# Mutating a minibinder against a DUF1272 protein

The target was a DUF1272 domain-containing protein from Burkholderiaceae.

Target sequence: MLELRPSCEGCGKPLPPNASDAMICTYECTFCEVCALTRLRNVCPNCGGNFQHRPIRTRAQLEKHPARTEPHVGALDEASHARFFERYRDTPPNER

Starting binder sequence: DFMYYELRKMSPERIEQFARGVHRAKPGDRRTITEIIRALIRMRDKGIISEEQAIRMIEILLQ

In silico complex, binder last:
């Protein structure tokens, strides 16, 4: 099931389940729009894939399947991001 | 140009929120600011946003 992480893994901004600016990669690394699009420039530091806006889980479904409360452990790996960015910066996401 | 394609997915209100976030987070990142401005100008030229909307978004980025 999609893991709803509570904060941006780049800047720490809270990203509650209904945040419209939460973005995720295919491995559910979670960043706010500002980090994903400006700092990471649409290249995930962990896999090189793009980001998409996180789907909204309805309030009724949150009662059954609550969001994660603990922040994801791990720092943004700048060296890993630089390697993936150099590889993919000029490659459209669907061709990576 | 990924910035153009990402920004055109957002409503004007979301773009303004994004611009405020960029202004707060990284005042010294000229390269990223330039890419955002170029994308906004392209959106204006394509009729996706109005000239008044583009001016306001750029003002938010630069203030």
């Amino acid at each position: 099931m999609l893991e709803l992480r509570p904060s941006c893994e780049g800047c720490g901004k809270p990203l509650p389940p209904n945040a419209s600016d939460a973005m995720i990669c295919t491995y559910e690394c979670t960043f706010c729009e500002v980090c994903a699009l400006t700092r990471l420039r649409n290249v995930c530091p962990n896999c090189g894939g793009n980001f998409q806006h996180r789907p909204i889980r309805t309030r009724a479904q949150l009662e059954k399947h609550p969001a994660r409360t603990e922040p994801h452990v791990g720092a943004l790996d700048e060296a890993s991001h630089a390697r993936f960015f150099e590889r993919y910066r000029d490659t459209p996401p669907n061709e990576r | 140009d990924f910035m153009y394609y990402e920004l055109r997915k957002m409503s004007p209100e979301r773009i303004e929120q994004f611009a405020r976030g960029v202004h707060r987070a990284k005042p010294g990142d000229r390269r990223t600011i330039t890419e955002i401005i170029r994308a906004l100008i392209r959106m204006r030229d394509k009729g996706i946003i109005s000239e008044e909307q583009a001016i306001r978004m750029i003002e938010i980025l630069l203030q």

All structures and binding effects here are model predictions, so experiments might show something different.

## The binder's contacts with target Leu37 to Asn42

The first candidate changed binder phenylalanine 2 to tryptophan, and the modeled complex suggested that binding was about the same as for the starting design. Phe2, in the first helix, rested against target Arg41 and Asn42. The larger tryptophan ring kept those contacts and also reached target Leu37. The position seemed to accommodate either aromatic side chain, but the extra reach brought no clear benefit, so the starting design remained the running best.

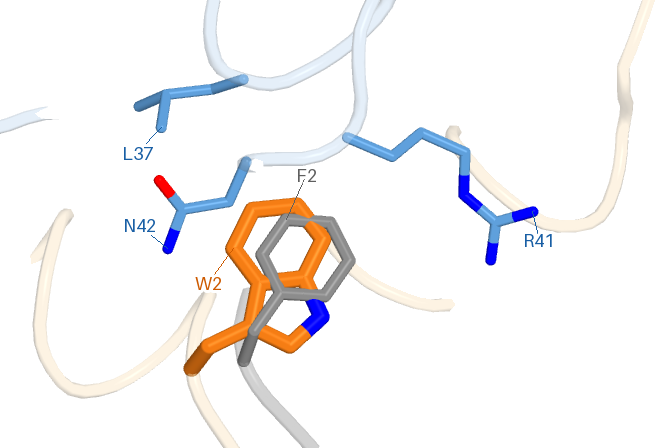
Binder phenylalanine 2 to tryptophan, with the old side chain in gray, the new one in orange, and target Leu37, Arg41 and Asn42 in blue. Here and below, any dashes link polar atoms that lie close in one sampled model; the discussion ignores those that don't recur across predictions.

For binder lysine 26 to methionine, the call was that predicted binding went up sharply. Lys26, in the loop after the second helix, had made no lasting contact with the target, whereas Met26 lay against target Thr38. Methionine is flexible and uncharged, which probably let it cover the threonine's methyl group without the cost of drawing a charge out of water. Elsewhere, binder Arg14 shifted its packing from target Ser20 to target His53. This candidate became the running best.

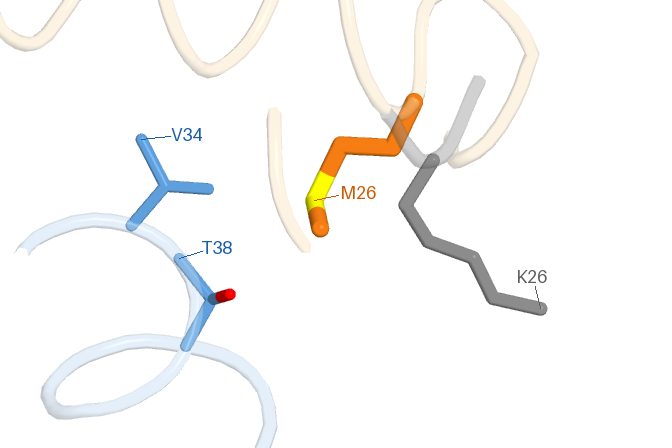
Binder lysine 26 to methionine, with target Val34 and Thr38.

According to the prediction, changing binder threonine 32 to isoleucine appeared to compromise binding severely. Thr32, in the third helix, also sat against target Thr38, but with isoleucine the binder could not be placed reliably on the target, leaving no new contacts to examine. Isoleucine is bulkier than threonine and lacks its hydroxyl, and either difference may have mattered. Adding hydrophobic surface near target Thr38 was evidently no general recipe, and Thr32 was kept.

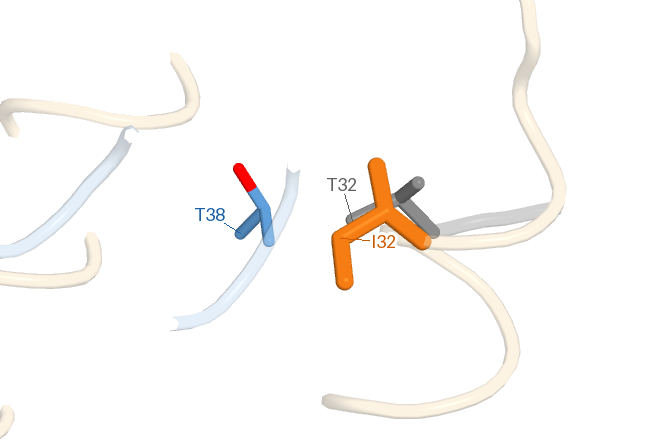
Binder threonine 32 to isoleucine, overlaid on the earlier design's pose, with target Thr38.

## Outside the contact surface

Modeling suggested that binder glutamate 59 to arginine tightened binding relative to the running best. The position lay in the fourth helix, and neither side chain made a persistent contact with the target, so the contacts did not explain the gain. Reversing a charge can alter a protein's long-range electrostatics or the stability of a helix, though both were only possibilities here. Arg59 was carried forward alongside Met26.

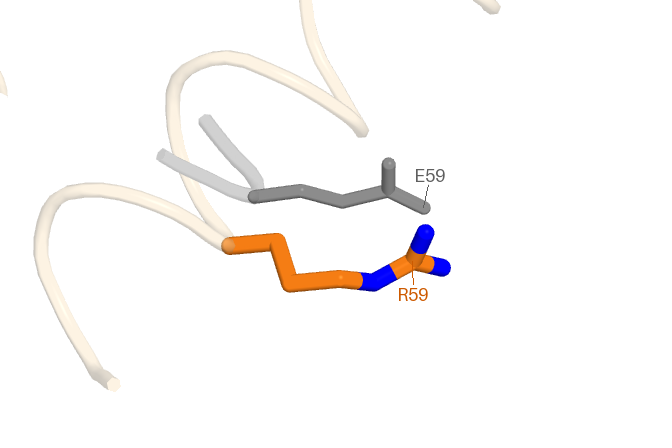
Binder glutamate 59 to arginine, with no target residue near enough to be drawn.

## Along the target helix from Glu33 to Thr38

The call for binder arginine 14 to glutamine was a steep fall in predicted binding. In the running best, Arg14 extended from the second helix to form a salt bridge, a close pairing of opposite charges, with target Glu33. The glutamine candidate had no dependable bound arrangement. Glutamine can still form hydrogen bonds, but it is shorter and neutral, which suggested that the site needed arginine's charge, its reach or both. Arg14 stayed.

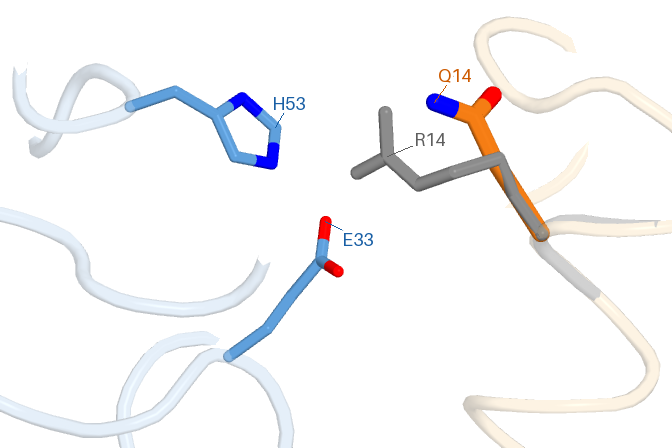
Binder arginine 14 to glutamine, overlaid on the earlier design's pose, with target Glu33 and His53.

In the calculations, binder valine 22 to alanine appeared to weaken binding greatly. Val22, farther along the second helix, had nestled against target Val34, and alanine's lone methyl group only grazed it. Binder Met10 gained packing against target Glu33, but this evidently did not compensate. Nonpolar side chains contribute most when they fit closely enough to exclude water, so the likely cost was loosening the small contact between the valines. The running best retained Val22.

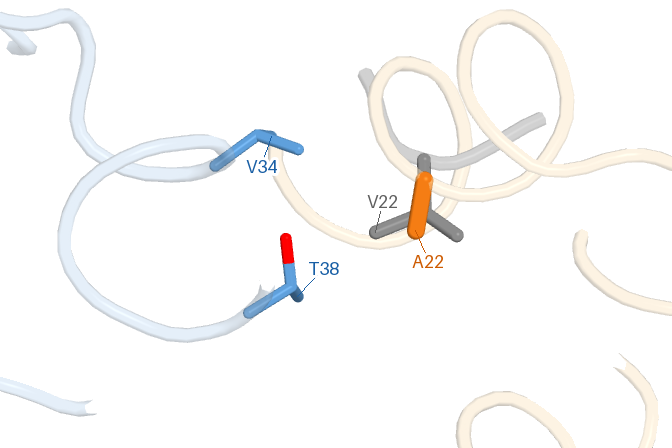
Binder valine 22 to alanine, with target Val34 and Thr38.

The model indicated that binder glutamate 6 to lysine made binding much looser than in the running best. Glu6, in the first helix, had leaned on target Leu37, a reminder that charged residues can also pack through their carbon atoms. With lysine, the binder's position became uncertain. Lysine has a carbon chain too, so packing alone was a poor explanation. The reversed charge may have been unwelcome in a region that included target Arg41. The mutation was dropped.

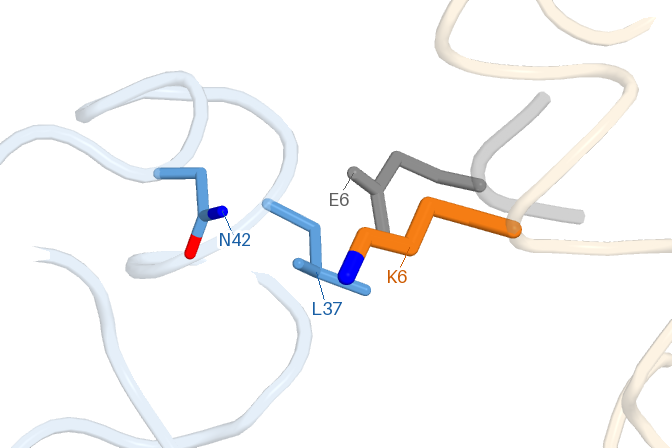
Binder glutamate 6 to lysine, with target Leu37 and Asn42.

The next candidate combined binder glutamate 6 to lysine with arginine 14 to alanine, and computed binding was far down. These residues had supplied the packing against target Leu37 and the salt bridge to target Glu33, respectively, and no trustworthy complex emerged without them. Because Lys6 had already been very damaging alone, the result could not reveal how much Ala14 added to the loss. Neither mutation was kept.

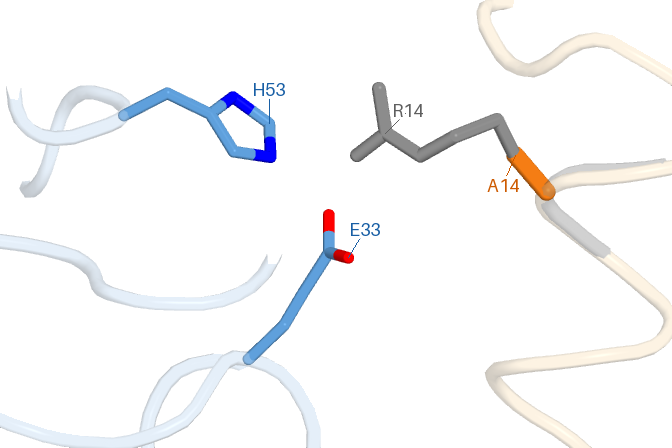
Binder arginine 14 to alanine, overlaid on the earlier design's pose, with target Glu33 and His53.

As predicted by the model, binder methionine 3 to leucine together with glutamate 35 to leucine appeared to impair binding badly. Met3, in the first helix, had only brushed target Leu37 and Thr38, while Glu35, in the third, had formed a salt bridge with target Arg41. The candidate could not be positioned with any certainty. Losing the salt bridge was one possible cause, and fitting a branched leucine into the space of a flexible methionine was another. This candidate could not separate them, and the running best was unchanged.

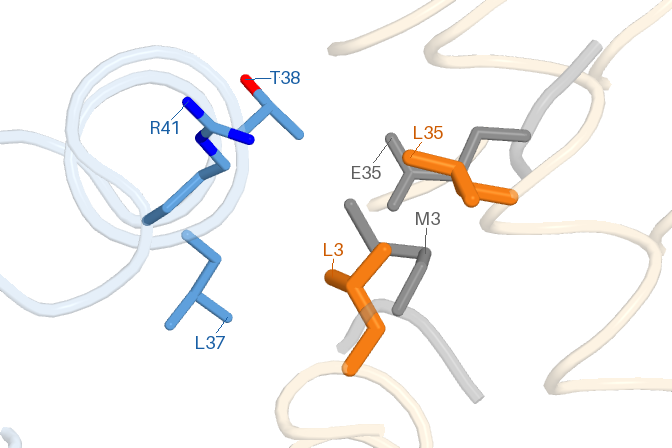
Binder methionine 3 to leucine and glutamate 35 to leucine, with target Leu37, Thr38 and Arg41.

Modeling suggested that binder arginine 14 to threonine loosened binding by a wide margin. A short, neutral threonine could not reproduce the salt bridge to target Glu33, and no reliable binding geometry was found. Threonine also tends to sit poorly in helices, but the helix-friendly glutamine had fared badly too, so the loss of arginine's long, charged side chain was the more economical explanation. Arg14 was again retained.

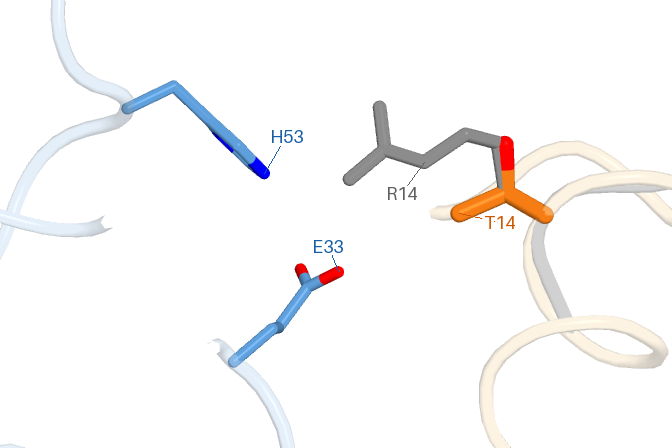
Binder arginine 14 to threonine, overlaid on the earlier design's pose, with target Glu33 and His53.

For binder methionine 10 to arginine paired with glutamate 35 to leucine, the call was that predicted binding rose. Met10, in the loop between the first two helices, had made only glancing contact with target Glu33 and Leu37. Arg10 formed a salt bridge with the former and packed against the latter, a sensible match for a side chain with a charged tip and a nonpolar stem. Binder Glu6 also gained a hydrogen bond to target Asn42. Leu35, meanwhile, gave up the salt bridge to target Arg41 and found no stable contact in its place.

The contacts made Arg10 the more plausible contributor, but neither mutation was tried alone. The result did show that the Glu35 salt bridge was dispensable in this setting. Both mutations entered the running best.

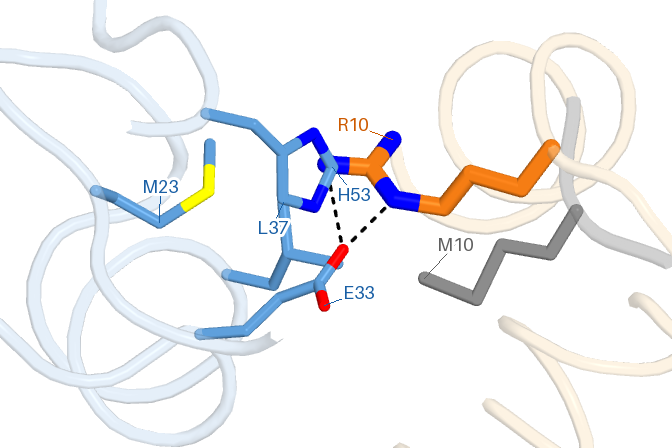
Binder methionine 10 to arginine, with target Met23, Glu33, Leu37 and His53.

By the model's account, binder arginine 10 to lysine appeared to compromise binding heavily. Lys10 preserved the salt bridge with target Glu33 but no longer lay against target Leu37. The hydrogen bond from binder Glu6 to target Asn42 disappeared, as did the packing of binder Arg14 against target His53, and binder Arg24 came close to the similarly charged target Lys13. A positive charge at position 10 was therefore not enough. Arginine's greater length and broad, flat tip may have helped seat the whole interface, and it was kept.

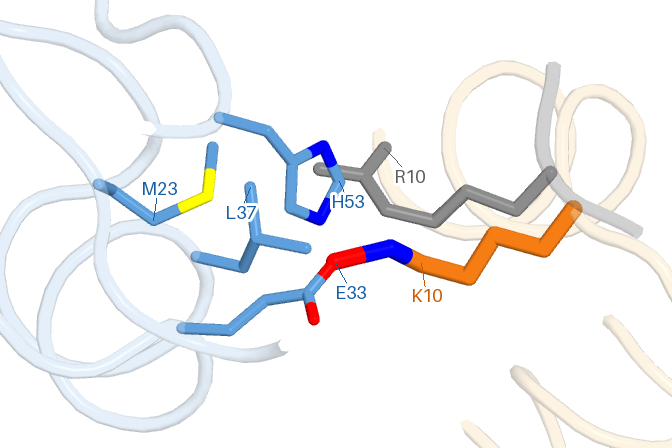
Binder arginine 10 to lysine, with target Met23, Glu33, Leu37 and His53.

The prediction suggested that binder alanine 25 to lysine greatly loosened binding compared with the running best. Ala25, at the end of the second helix, had just skimmed target Val34, and the lysine candidate yielded no credible placement. So light a contact did not itself account for the loss. One inference was that alanine suited the position because it was small, with little room there for a long, charged side chain. Ala25 stayed.

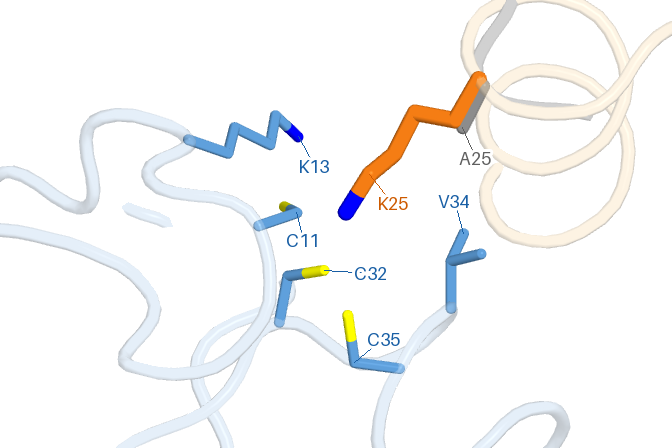
Binder alanine 25 to lysine, overlaid on the earlier design's pose, with target Cys11, Lys13, Cys32, Val34 and Cys35.

The verdict on binder arginine 10 to leucine was a large drop in expected binding. Arg10 had engaged both target Glu33 and Leu37, whereas the leucine candidate's contacts could not be determined. Leucine might offer nonpolar packing, but it cannot form a salt bridge. Taken with the lysine result, this suggested that the position needed charge and packing together, which only arginine had supplied among the residues tried. The running best kept Arg10.

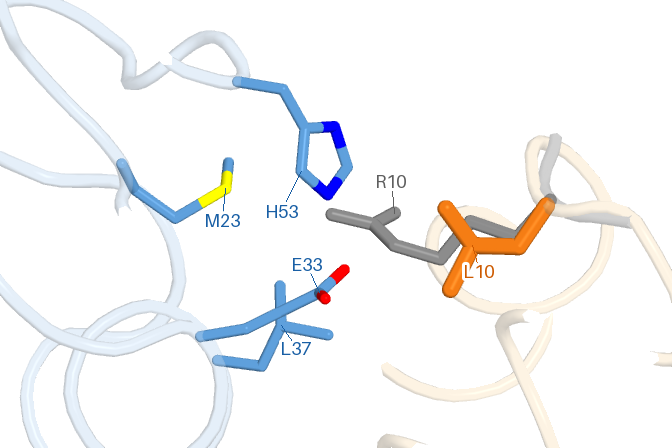
Binder arginine 10 to leucine, overlaid on the earlier design's pose, with target Met23, Glu33, Leu37 and His53.

## The target loops flanking the helix

In the model, binder phenylalanine 2 to arginine appeared to damage binding severely. By this stage Phe2 lay across target Leu37, Arg41 and Asn42, and replacing it left the complex poorly defined. Arginine removed the aromatic ring and would have brought a positive charge near target Arg41. Since tryptophan had been tolerated earlier, a broad, uncharged ring seemed to be what suited this surface. Phe2 was retained.

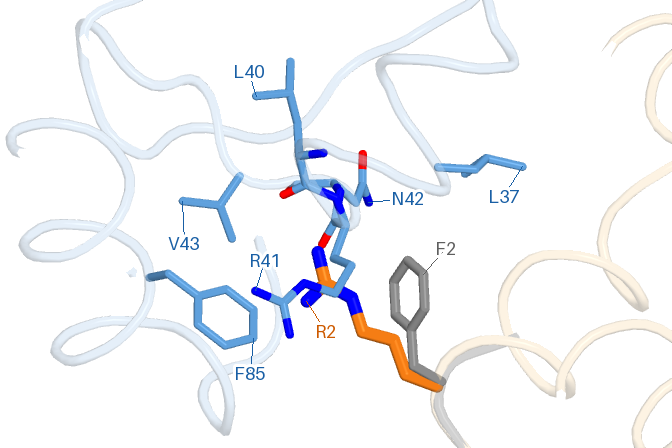
Binder phenylalanine 2 to arginine, overlaid on the earlier design's pose, with target residues including Leu37, Arg41 and Asn42.

Modeling indicated that binder arginine 14 to leucine left binding far weaker than in the running best. There, with binder Arg10 paired to target Glu33, Arg14 hydrogen-bonded to the backbone of target Ser20 and to target His53, and also rested against that histidine. Leucine's side chain cannot form hydrogen bonds, and the candidate had no convincing bound position. Although Arg14 had changed partners between designs, every replacement was consistent with a need for its long reach and charged, hydrogen-bonding tip. The mutation was not kept.

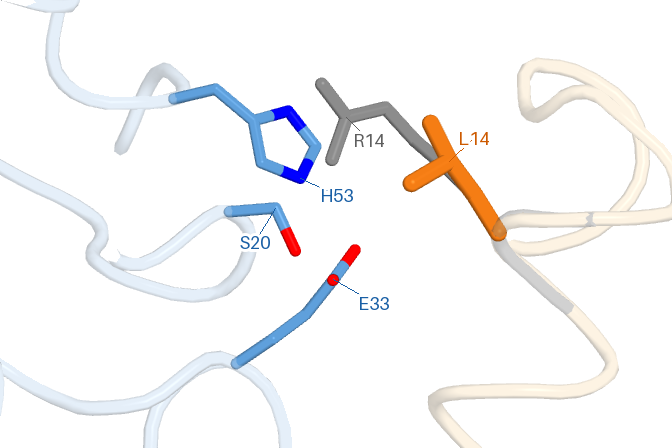
Binder arginine 14 to leucine, overlaid on the earlier design's pose, with target Ser20, Glu33 and His53.

## The interface as a whole

The best design overall carried methionine 10 to arginine, lysine 26 to methionine, glutamate 35 to leucine and glutamate 59 to arginine. It was predicted to bind far better than the starting design, and its interface was modeled with confidence.

Final binder sequence: DFMYYELRKRSPERIEQFARGVHRAMPGDRRTITLIIRALIRMRDKGIISEEQAIRMIRILLQ

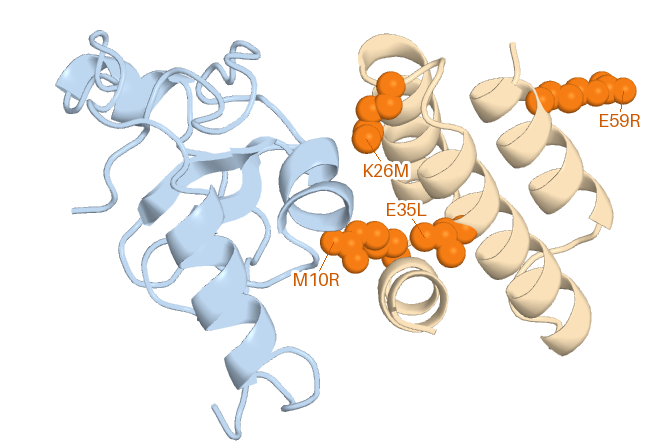
The whole final complex, with the target in pale blue, the binder in pale orange and the side chains that differ from the start as orange spheres.

The predictions favored a binder that closely covered the target helix bearing Glu33, Val34, Leu37 and Thr38. Binder Phe18 spread its ring across these residues, although it was never varied. Around it, the preferred binder residues were a nonpolar Val22 against target Val34, a small Ala25 nearby, and a flexible Met26 and compact Thr32 against target Thr38. An aromatic ring at binder position 2 extended the coverage to target Arg41 and Asn42.

For polar contacts, the predictions favored arginine at binder position 10, spanning target Glu33 and Leu37, and at position 14, reaching target Ser20 and His53. Binder Glu6 combined packing against target Leu37 with a hydrogen bond to target Asn42, while binder Gln17, also never varied, hydrogen-bonded to target Ser20. Away from the interface, binder Arg59 was preferred for reasons the contacts left open.

The binder changes to avoid, on these predictions, were replacing either interface arginine (even with lysine at position 10), shrinking Val22, swapping Thr32 for the bulkier isoleucine, and putting a long, positively charged side chain at position 2, 6 or 25.